# Nanobody variants against a thioredoxin family protein

The target is a thioredoxin family protein from Pseudomonadota.

Target sequence: MPTNPLQLTVYLRRYCHLCHDLLAKLQPYQQQFGLQISEIDIDTDPLLEERYGTLIPVLTDANGEEICHYFLDEAVFTAYLAKIR

Starting nanobody (VHH), numbered sequentially along the chain: EVQVVESGGGLVQPGGSLRLSCAASGFTLPFMLYLVAWYRQAPGNQHERVAIIVDFGTTNYRDSVKGRFTISRDNAKNTGYLQMNSLKSEDTAVYYCATELAPAYATHDSEEYWGQGTQVTVSS

The predicted pose of the binder on its target:
């Protein structure tokens, strides 16, 4: 069970601009809330590519549960952050 | 050579409508593998994305244009569209069409292609 700081994962591809856009939108929250964000390139593992390839970028919590994909849904994300403060 | 060309801009009164087109050509892969995004830039501001359509019709809109703007595409014509209804003065900007391989297909260094922009002016 993760404790502070919050650990999140973004599944992405290195050359995906939409993925970069999601990371950029996360940056203010990362700074404000001290988030630890792991970036995982799905092309390093065929199973990850099969699971996430049509969904990237995907933001997940520490348990692998999806918070959002394609775009940062700020309403969903801020509700998630409010619950775990 | 890949080209992306916007058209359909102009001067319109508040409450009016415009339809922007994004004509793409020169791609070595089918157009349907590319996402289409519309951005806008008012003087002194950074580009902001207003709408995007991904490879199988998934769309997303900036909150300020939801319900007023509709993005669509015609893959047979290699063309994307932005229908802009209920235009407001704050929609005044140069509108740019941008394309790149959709995330599902972006397995290597992919280029982002931008048009030169089309001016939209909303003024009474």
């Amino acid at each position: 069970m993760p404790t502070n700081p919050l650990q999140l994962t973004v599944y992405l591809r290195r050359y995906c601009h939409l993925c970069h856009d999601l990371l950029a939108k996360l940056q203010p929250y990362q700074q404000q809330f001290g988030l630890q964000i792991s970036e995982i390139d799905i092309d390093t593992d065929p199973l990850l590519e099969e699971r996430y390839g049509t969904l990237i970028p995907v933001l997940t919590d520490a348990n692998g549960e999806e918070i959002c994909h394609y775009f940062l849904d700020e309403a969903v994300f801020t509700a998630y952050l409010a619950k775990i403060r | 050579e890949v080209q992306v060309v916007e058209s359909g801009g102009g001067l319109v009164q508040p409450g009016g409508s415009l339809r922007l087109s994004c004509a793409a050509s020169g791609f070595t892969l089918p157009f349907m593998l590319y996402l289409v995004a519309w951005y806008r830039q008012a003087p002194g501001n950074q580009h902001e994305r207003v709408a995007i359509i991904v490879d199988f019709g998934t769309t997303n809109y900036r909150d300020s244009v939801k319900g007023r703007f509709t993005i669509s595409r015609d893959n047979a014509k290699n063309t994307g569209y932005l229908q802009m209804n209920s235009l407001k003065s704050e929609d005044t900007a140069v509108y740019y069409c941008a394309t790149e391989l959709a995330p599902a297909y972006a397995t290597h260094d992919s280029e982002e292609y931008w048009g030169q922009g089309t001016q939209v002016t909303v003024s009474s």

All structures and binding outcomes here come from computation, not from measurement.

## Step 1: A106->K

A106->K, in the binder's CDR3, is computed to be unfavorable. The alanine only grazes target R13, Y15 and C16, and with lysine the complex has no reliable pose. A long, positive side chain may fit poorly so near an arginine. The starting design remains the parent, the best design so far.

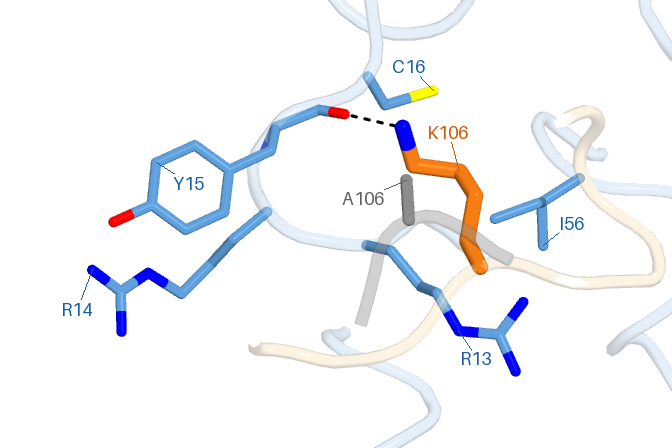
A106->K near target R13, R14, Y15, C16 and I56, with the old side chain gray, the new one orange and target residues blue. Here and below, any dashes link polar atoms that lie close in one sampled model; the text follows the consensus of the predictions, so the two can differ.

## Step 2: P103->V

P103->V in CDR3 gives a large predicted loss. The proline nestles against target C16, L18 and I56 while its backbone hydrogen-bonds to R13; the valine variant cannot be placed with confidence. Since valine is also nonpolar, the ring's shape or its restraint on the backbone probably matters. P103 stays.

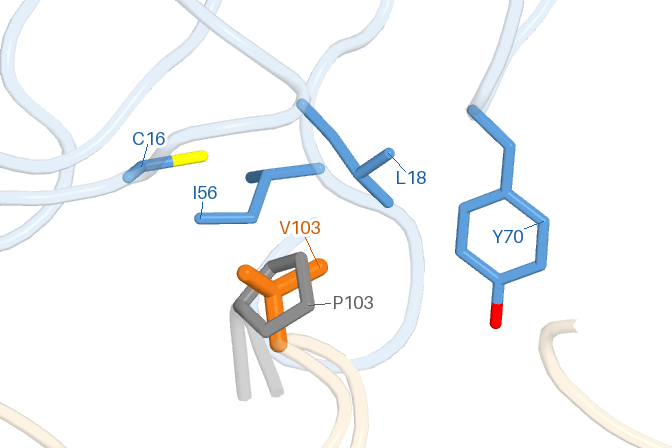
P103->V beside target C16, L18, I56 and Y70.

## Step 3: A104->W

With A104->W in CDR3, the modelled interface deteriorates. Alanine lightly touches target R13, G53 and T54, whereas tryptophan leaves the binding mode uncertain. The fused rings may be awkward to accommodate here, though no dependable contacts are available to show it. The parent is unchanged.

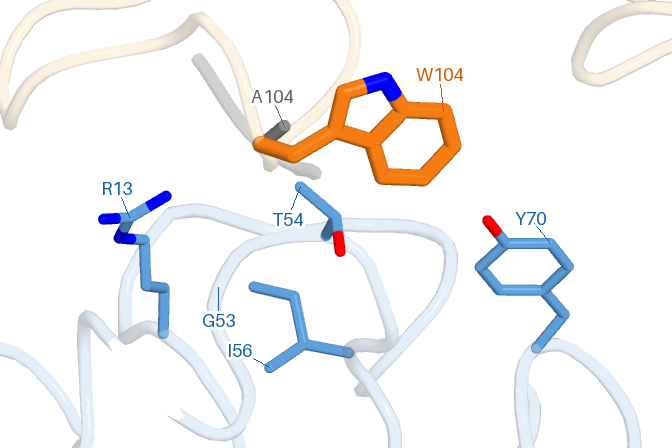
A104->W among target R13, G53, T54, I56 and Y70.

## Step 4: D109->S

The predicted effect of D109->S in CDR3 is about neutral. Aspartate rests against target Y15, which the shorter serine scarcely reaches. Neither that contact nor the negative charge seems essential in this parent. The replacement is not carried forward.

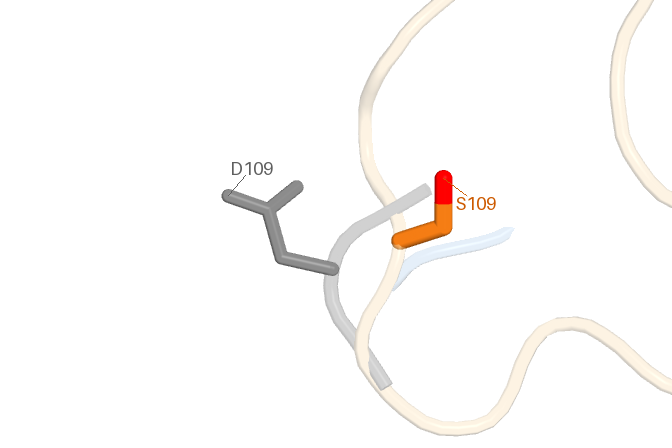
D109->S, with the old binder laid onto the new pose and no target residue near enough to draw.

## Step 5: T107->W

T107->W in CDR3 leaves the modelled interaction essentially unchanged. Both side chains lie against target R13. An aromatic ring can stack favorably on arginine, but here the larger residue finds no additional partner, and the parent keeps threonine.

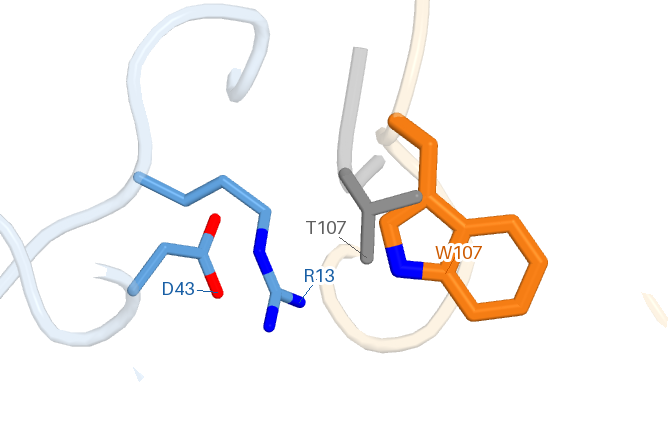
T107->W next to target R13 and D43.

## Step 6: N60->L

N60->L in CDR2 is computed to make little difference. Leucine contacts target F71, as asparagine does. Trading an amide for a nonpolar group of similar size apparently adds nothing beside this ring, so N60 is retained.

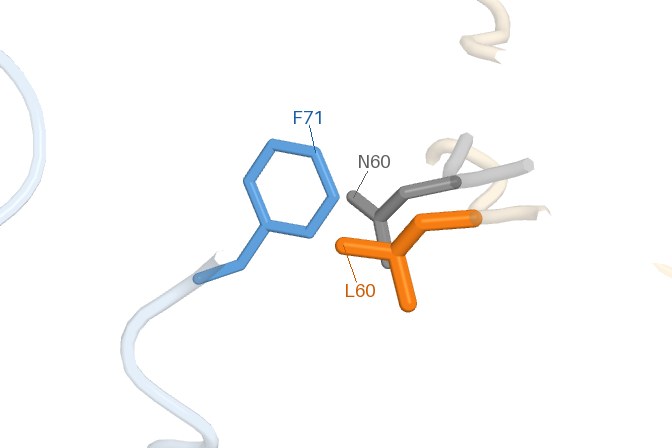
N60->L beside target F71.

## Step 7: T58->W/H108->Y

T58->W/H108->Y brings no clear predicted gain or loss. In CDR2, T58 touches target Y70, while W58 spreads across H69, Y70 and F71 and hydrogen-bonds to H69. In CDR3, histidine and tyrosine alike only brush target Y15. The wider footprint does not translate into a better design, and neither replacement is kept.

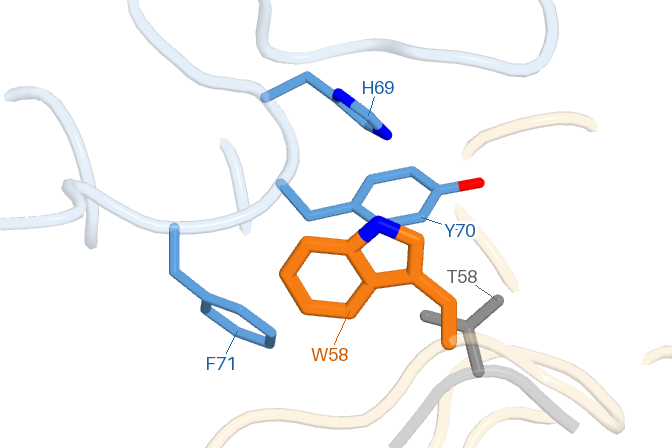
T58->W with target H69, Y70 and F71.

## Step 8: E112->I

The modelled interaction gets stronger with E112->I in CDR3. Glutamate and isoleucine both sit against target H17, so the partner stays the same while the chemistry changes. A branched hydrocarbon may cover the histidine ring without the cost of stripping water from a carboxylate. This variant becomes the parent.

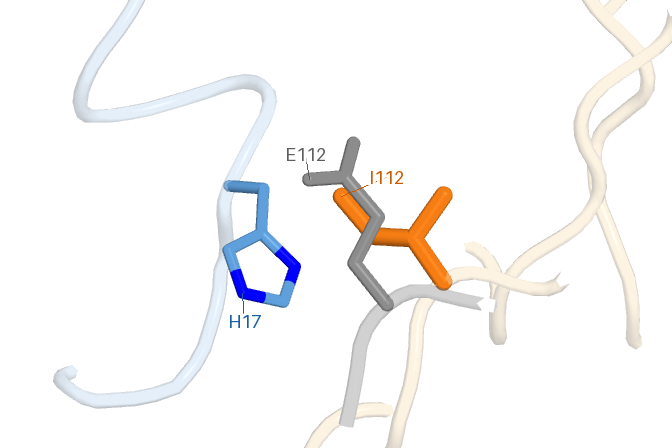
E112->I beside target H17.

## Step 9: I52->R

I52->R in CDR2 is computed to be strongly unfavorable. Isoleucine makes a nonpolar contact with target F71, and the arginine variant yields no trustworthy arrangement of the complex. A long, charged group probably suits this hydrophobic spot poorly. I52 stays.

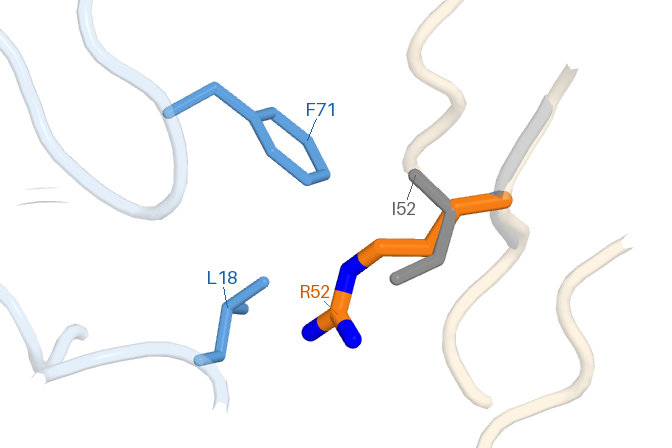
I52->R near target L18 and F71, with the variant laid onto the earlier design's pose.

## Step 10: V54->S

V54->S in CDR2 has a negative predicted effect. Serine still touches target Y70, which gains a hydrogen bond from binder D55 and a contact with P103 but loses T58. At target Y15, binder H108 takes over from D109. These shifts seem not to compensate for removing valine's nonpolar surface from the Y70 ring, and V54 is retained.

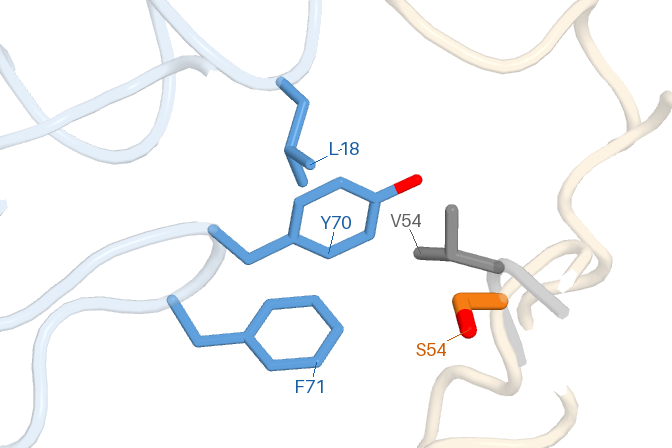
V54->S with target L18, Y70 and F71.

## Step 11: H108->P

With H108->P in CDR3, the modelled interface holds about level. Proline settles against target Y15, which histidine hardly reaches, while binder D109 loses its contact with that ring. One contact may simply substitute for the other. The parent keeps H108.

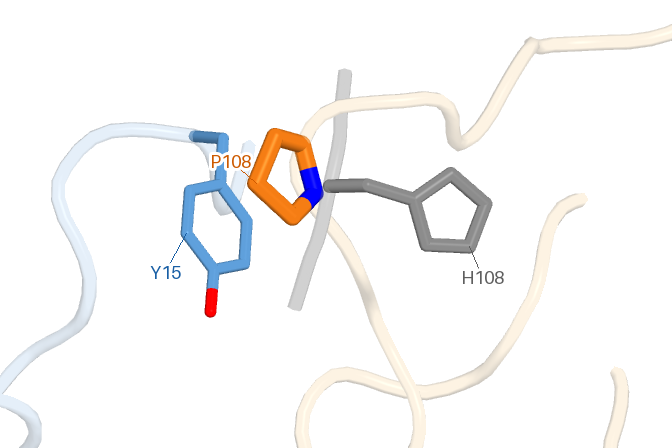
H108->P next to target Y15.

## Step 12: A104->L/T107->W

The CDR3 pair A104->L/T107->W produces a predicted loss and is dropped. Leucine preserves the backbone hydrogen bond that A104 makes to target R13 in this parent and adds contact with G53. Binder position 107 stays against R13.

The contacts do not explain the loss. T107->W alone is neutral in step 5, which casts suspicion on leucine, although that comparison uses a different parent.

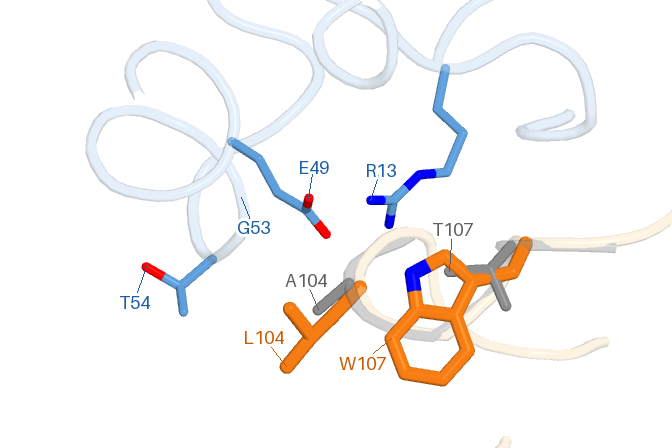
A104->L/T107->W among target R13, E49, G53 and T54.

## Step 13: P103->G

P103->G makes the modelled interaction much weaker. Glycine removes the CDR3 ring that fits against target C16, L18 and I56, and no well-defined pose emerges. Lost nonpolar packing and a more flexible loop are both plausible causes, consistent with valine also being a poor substitute. Proline is kept.

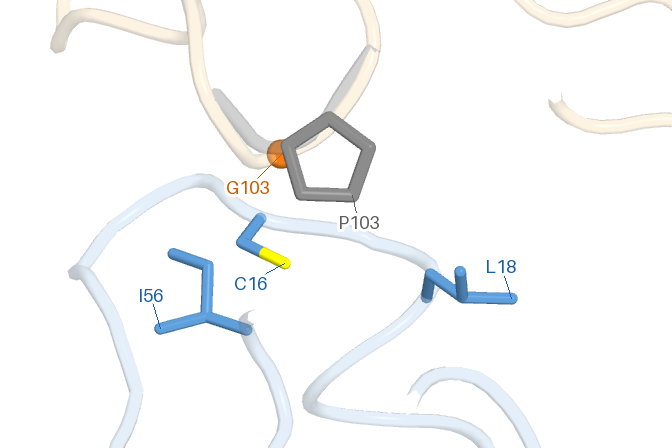
P103->G beside target C16, L18 and I56.

## Step 14: D109->L

The modelled interface deteriorates with D109->L in CDR3. Leucine lies against target Y15, as aspartate does. Elsewhere, binder L35 and I52 gain contact with target L18, and binder R49 with target F71, but binder E100 loses its hydrogen bond to target H17. Because serine is tolerated here, the cost may come from this rearrangement more than from the missing charge. D109 stays.

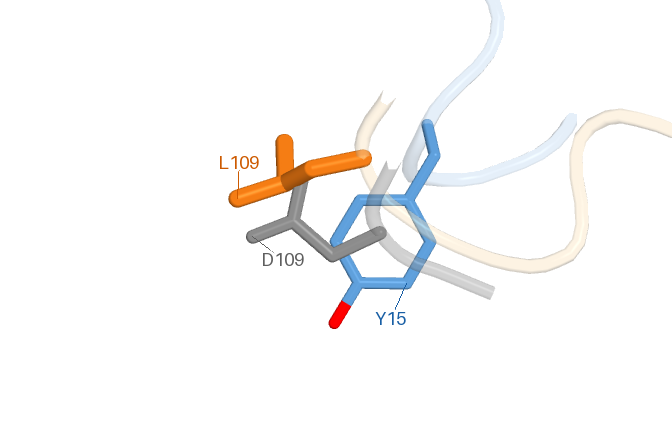
D109->L next to target Y15.

## Step 15: F56->D

F56->D in CDR2 is computed to be favorable. Phenylalanine has no consistent contact with the target, whereas aspartate both touches and hydrogen-bonds to target Y70. A carboxylate is a good acceptor for a tyrosine hydroxyl, and that pairing may account for the gain. The new parent carries D56 along with I112.

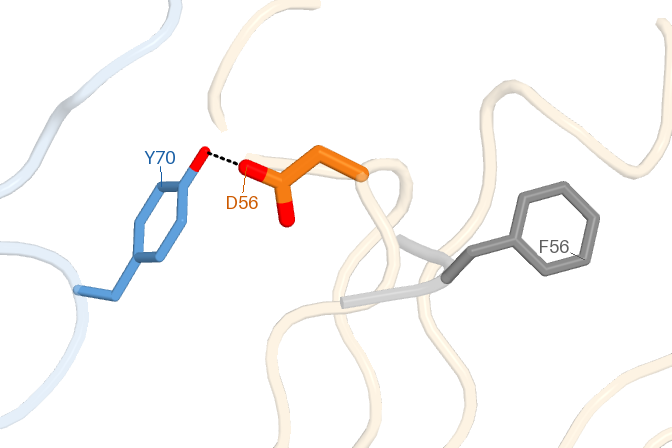
F56->D beside target Y70, with the old binder laid onto the new pose.

## Step 16: P103->G/D109->E

For P103->G/D109->E, both in CDR3, the predicted effect is strongly negative. Glycine keeps the backbone hydrogen bond to target R13 but gives up the packing against C16, L18 and I56. Glutamate does not hold aspartate's contact with target Y15, which binder H108 picks up, and binder T107 comes away from R13.

P103->G alone is already very costly in step 13, so it probably dominates; glutamate's share is unknown. Neither is kept.

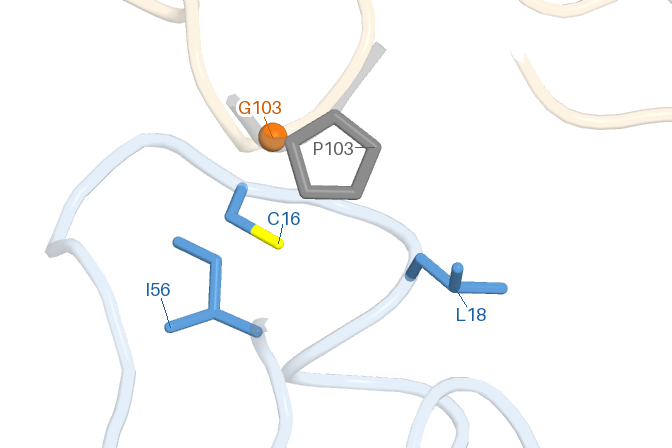
P103->G with target C16, L18 and I56.

## Step 17: D56->Y/A104->Y

D56->Y/A104->Y gives a predicted gain. In CDR2, Y56 exchanges aspartate's hydrogen bond and contact with target Y70 for packing against T54. In CDR3, Y104 retains the backbone hydrogen bond to target R13 and also covers G53 and T54. Flat rings may suit this helical patch, where glycine leaves the backbone accessible.

Elsewhere, binder R49 gains contact with target F71 and binder I52 with target L18, while binder N60 hydrogen-bonds to the backbone of target H69. Binder V54 and T58 lose contact with target F71 and Y70, respectively, and binder E100 no longer hydrogen-bonds to target H17. Neither tyrosine is tested alone, so the credit belongs to the pair, and both enter the parent.

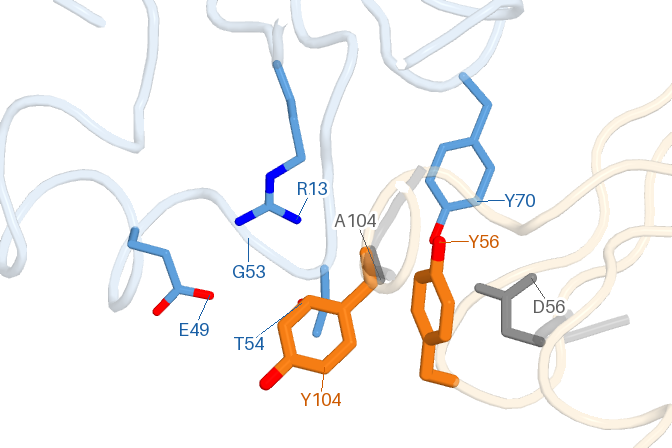
D56->Y/A104->Y among target R13, E49, G53, T54 and Y70.

## Step 18: V54->P/E100->S

The modelled interface deteriorates sharply with V54->P/E100->S. In the parent, V54 in CDR2 rests on target Y70 and E100 in CDR3 on target H17; the variant has no convincing placement. Proline may distort CDR2 and serine may fall short of H17, but the two effects cannot be separated. The parent stands.

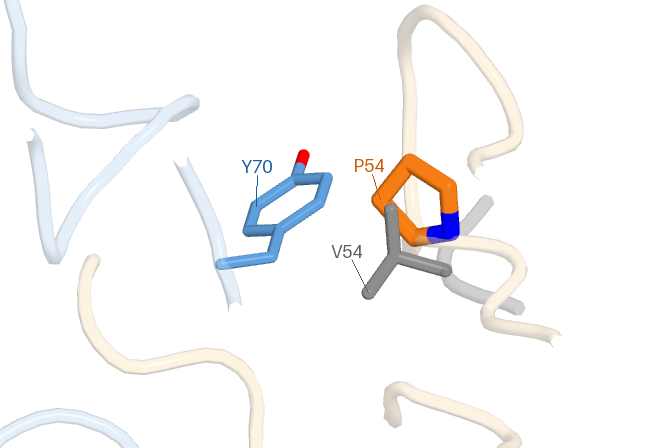
V54->P next to target Y70.

## Step 19: H108->P

On the current parent, H108->P causes a large predicted loss and is not adopted. As in step 11, proline turns a glancing contact with target Y15 into a closer one while binder D109 loses its own. This time, binder S110 also loses its backbone hydrogen bond to target H17, although binder E100 regains a hydrogen bond to that residue. The contrast with the earlier neutral result suggests that CDR3 sits differently in this parent and no longer tolerates proline's constraint.

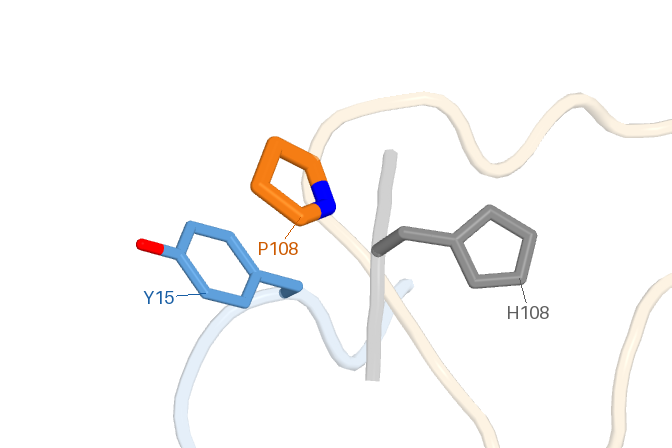
H108->P beside target Y15, with the old binder laid onto the new pose.

## Final design: F56->Y/A104->Y/E112->I

The best design is the variant from step 17. It is computed to be far more favorable than the start, with moderate confidence in the predicted interface.

Final sequence: EVQVVESGGGLVQPGGSLRLSCAASGFTLPFMLYLVAWYRQAPGNQHERVAIIVDYGTTNYRDSVKGRFTISRDNAKNTGYLQMNSLKSEDTAVYYCATELAPYYATHDSEIYWGQGTQVTVSS

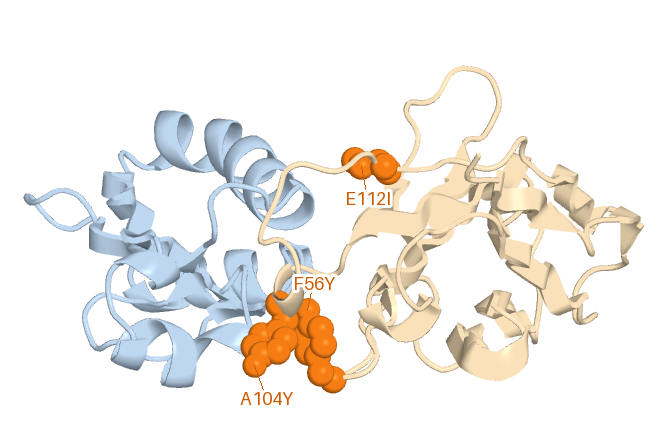
The whole final complex, with the target pale blue, the binder pale orange and side chains that differ from the start as orange spheres.

## What the predictions favor

In CDR3, the predictions favor proline at 103, packed against target C16, L18 and I56, with the backbone at 103 and 104 hydrogen-bonded to target R13. Nonpolar isoleucine at 112 is preferred to glutamate beside target H17, which binder E100 and S110 also engage. Tyrosines at binder 56 and 104 are favored as a pair over target G53 and T54.

In CDR2, the predictions favor aliphatic side chains: I52 against target L18 and F71, and V54 against target Y70. Framework R49 forms a salt bridge with target D21, and framework D63 lies close to the like-charged target D73, but neither binder position is varied.

The replacements to avoid are valine or glycine at 103, long positive side chains at 52 or 106, serine at 54, tryptophan at 104, leucine at 109 and, once the tyrosine pair is present, proline at 108. Added hydrophobic surface at 58, 60 or 107 brings no predicted benefit in the variants tried, so the predictions favor a side chain that fits its particular patch over one that merely touches more of the target.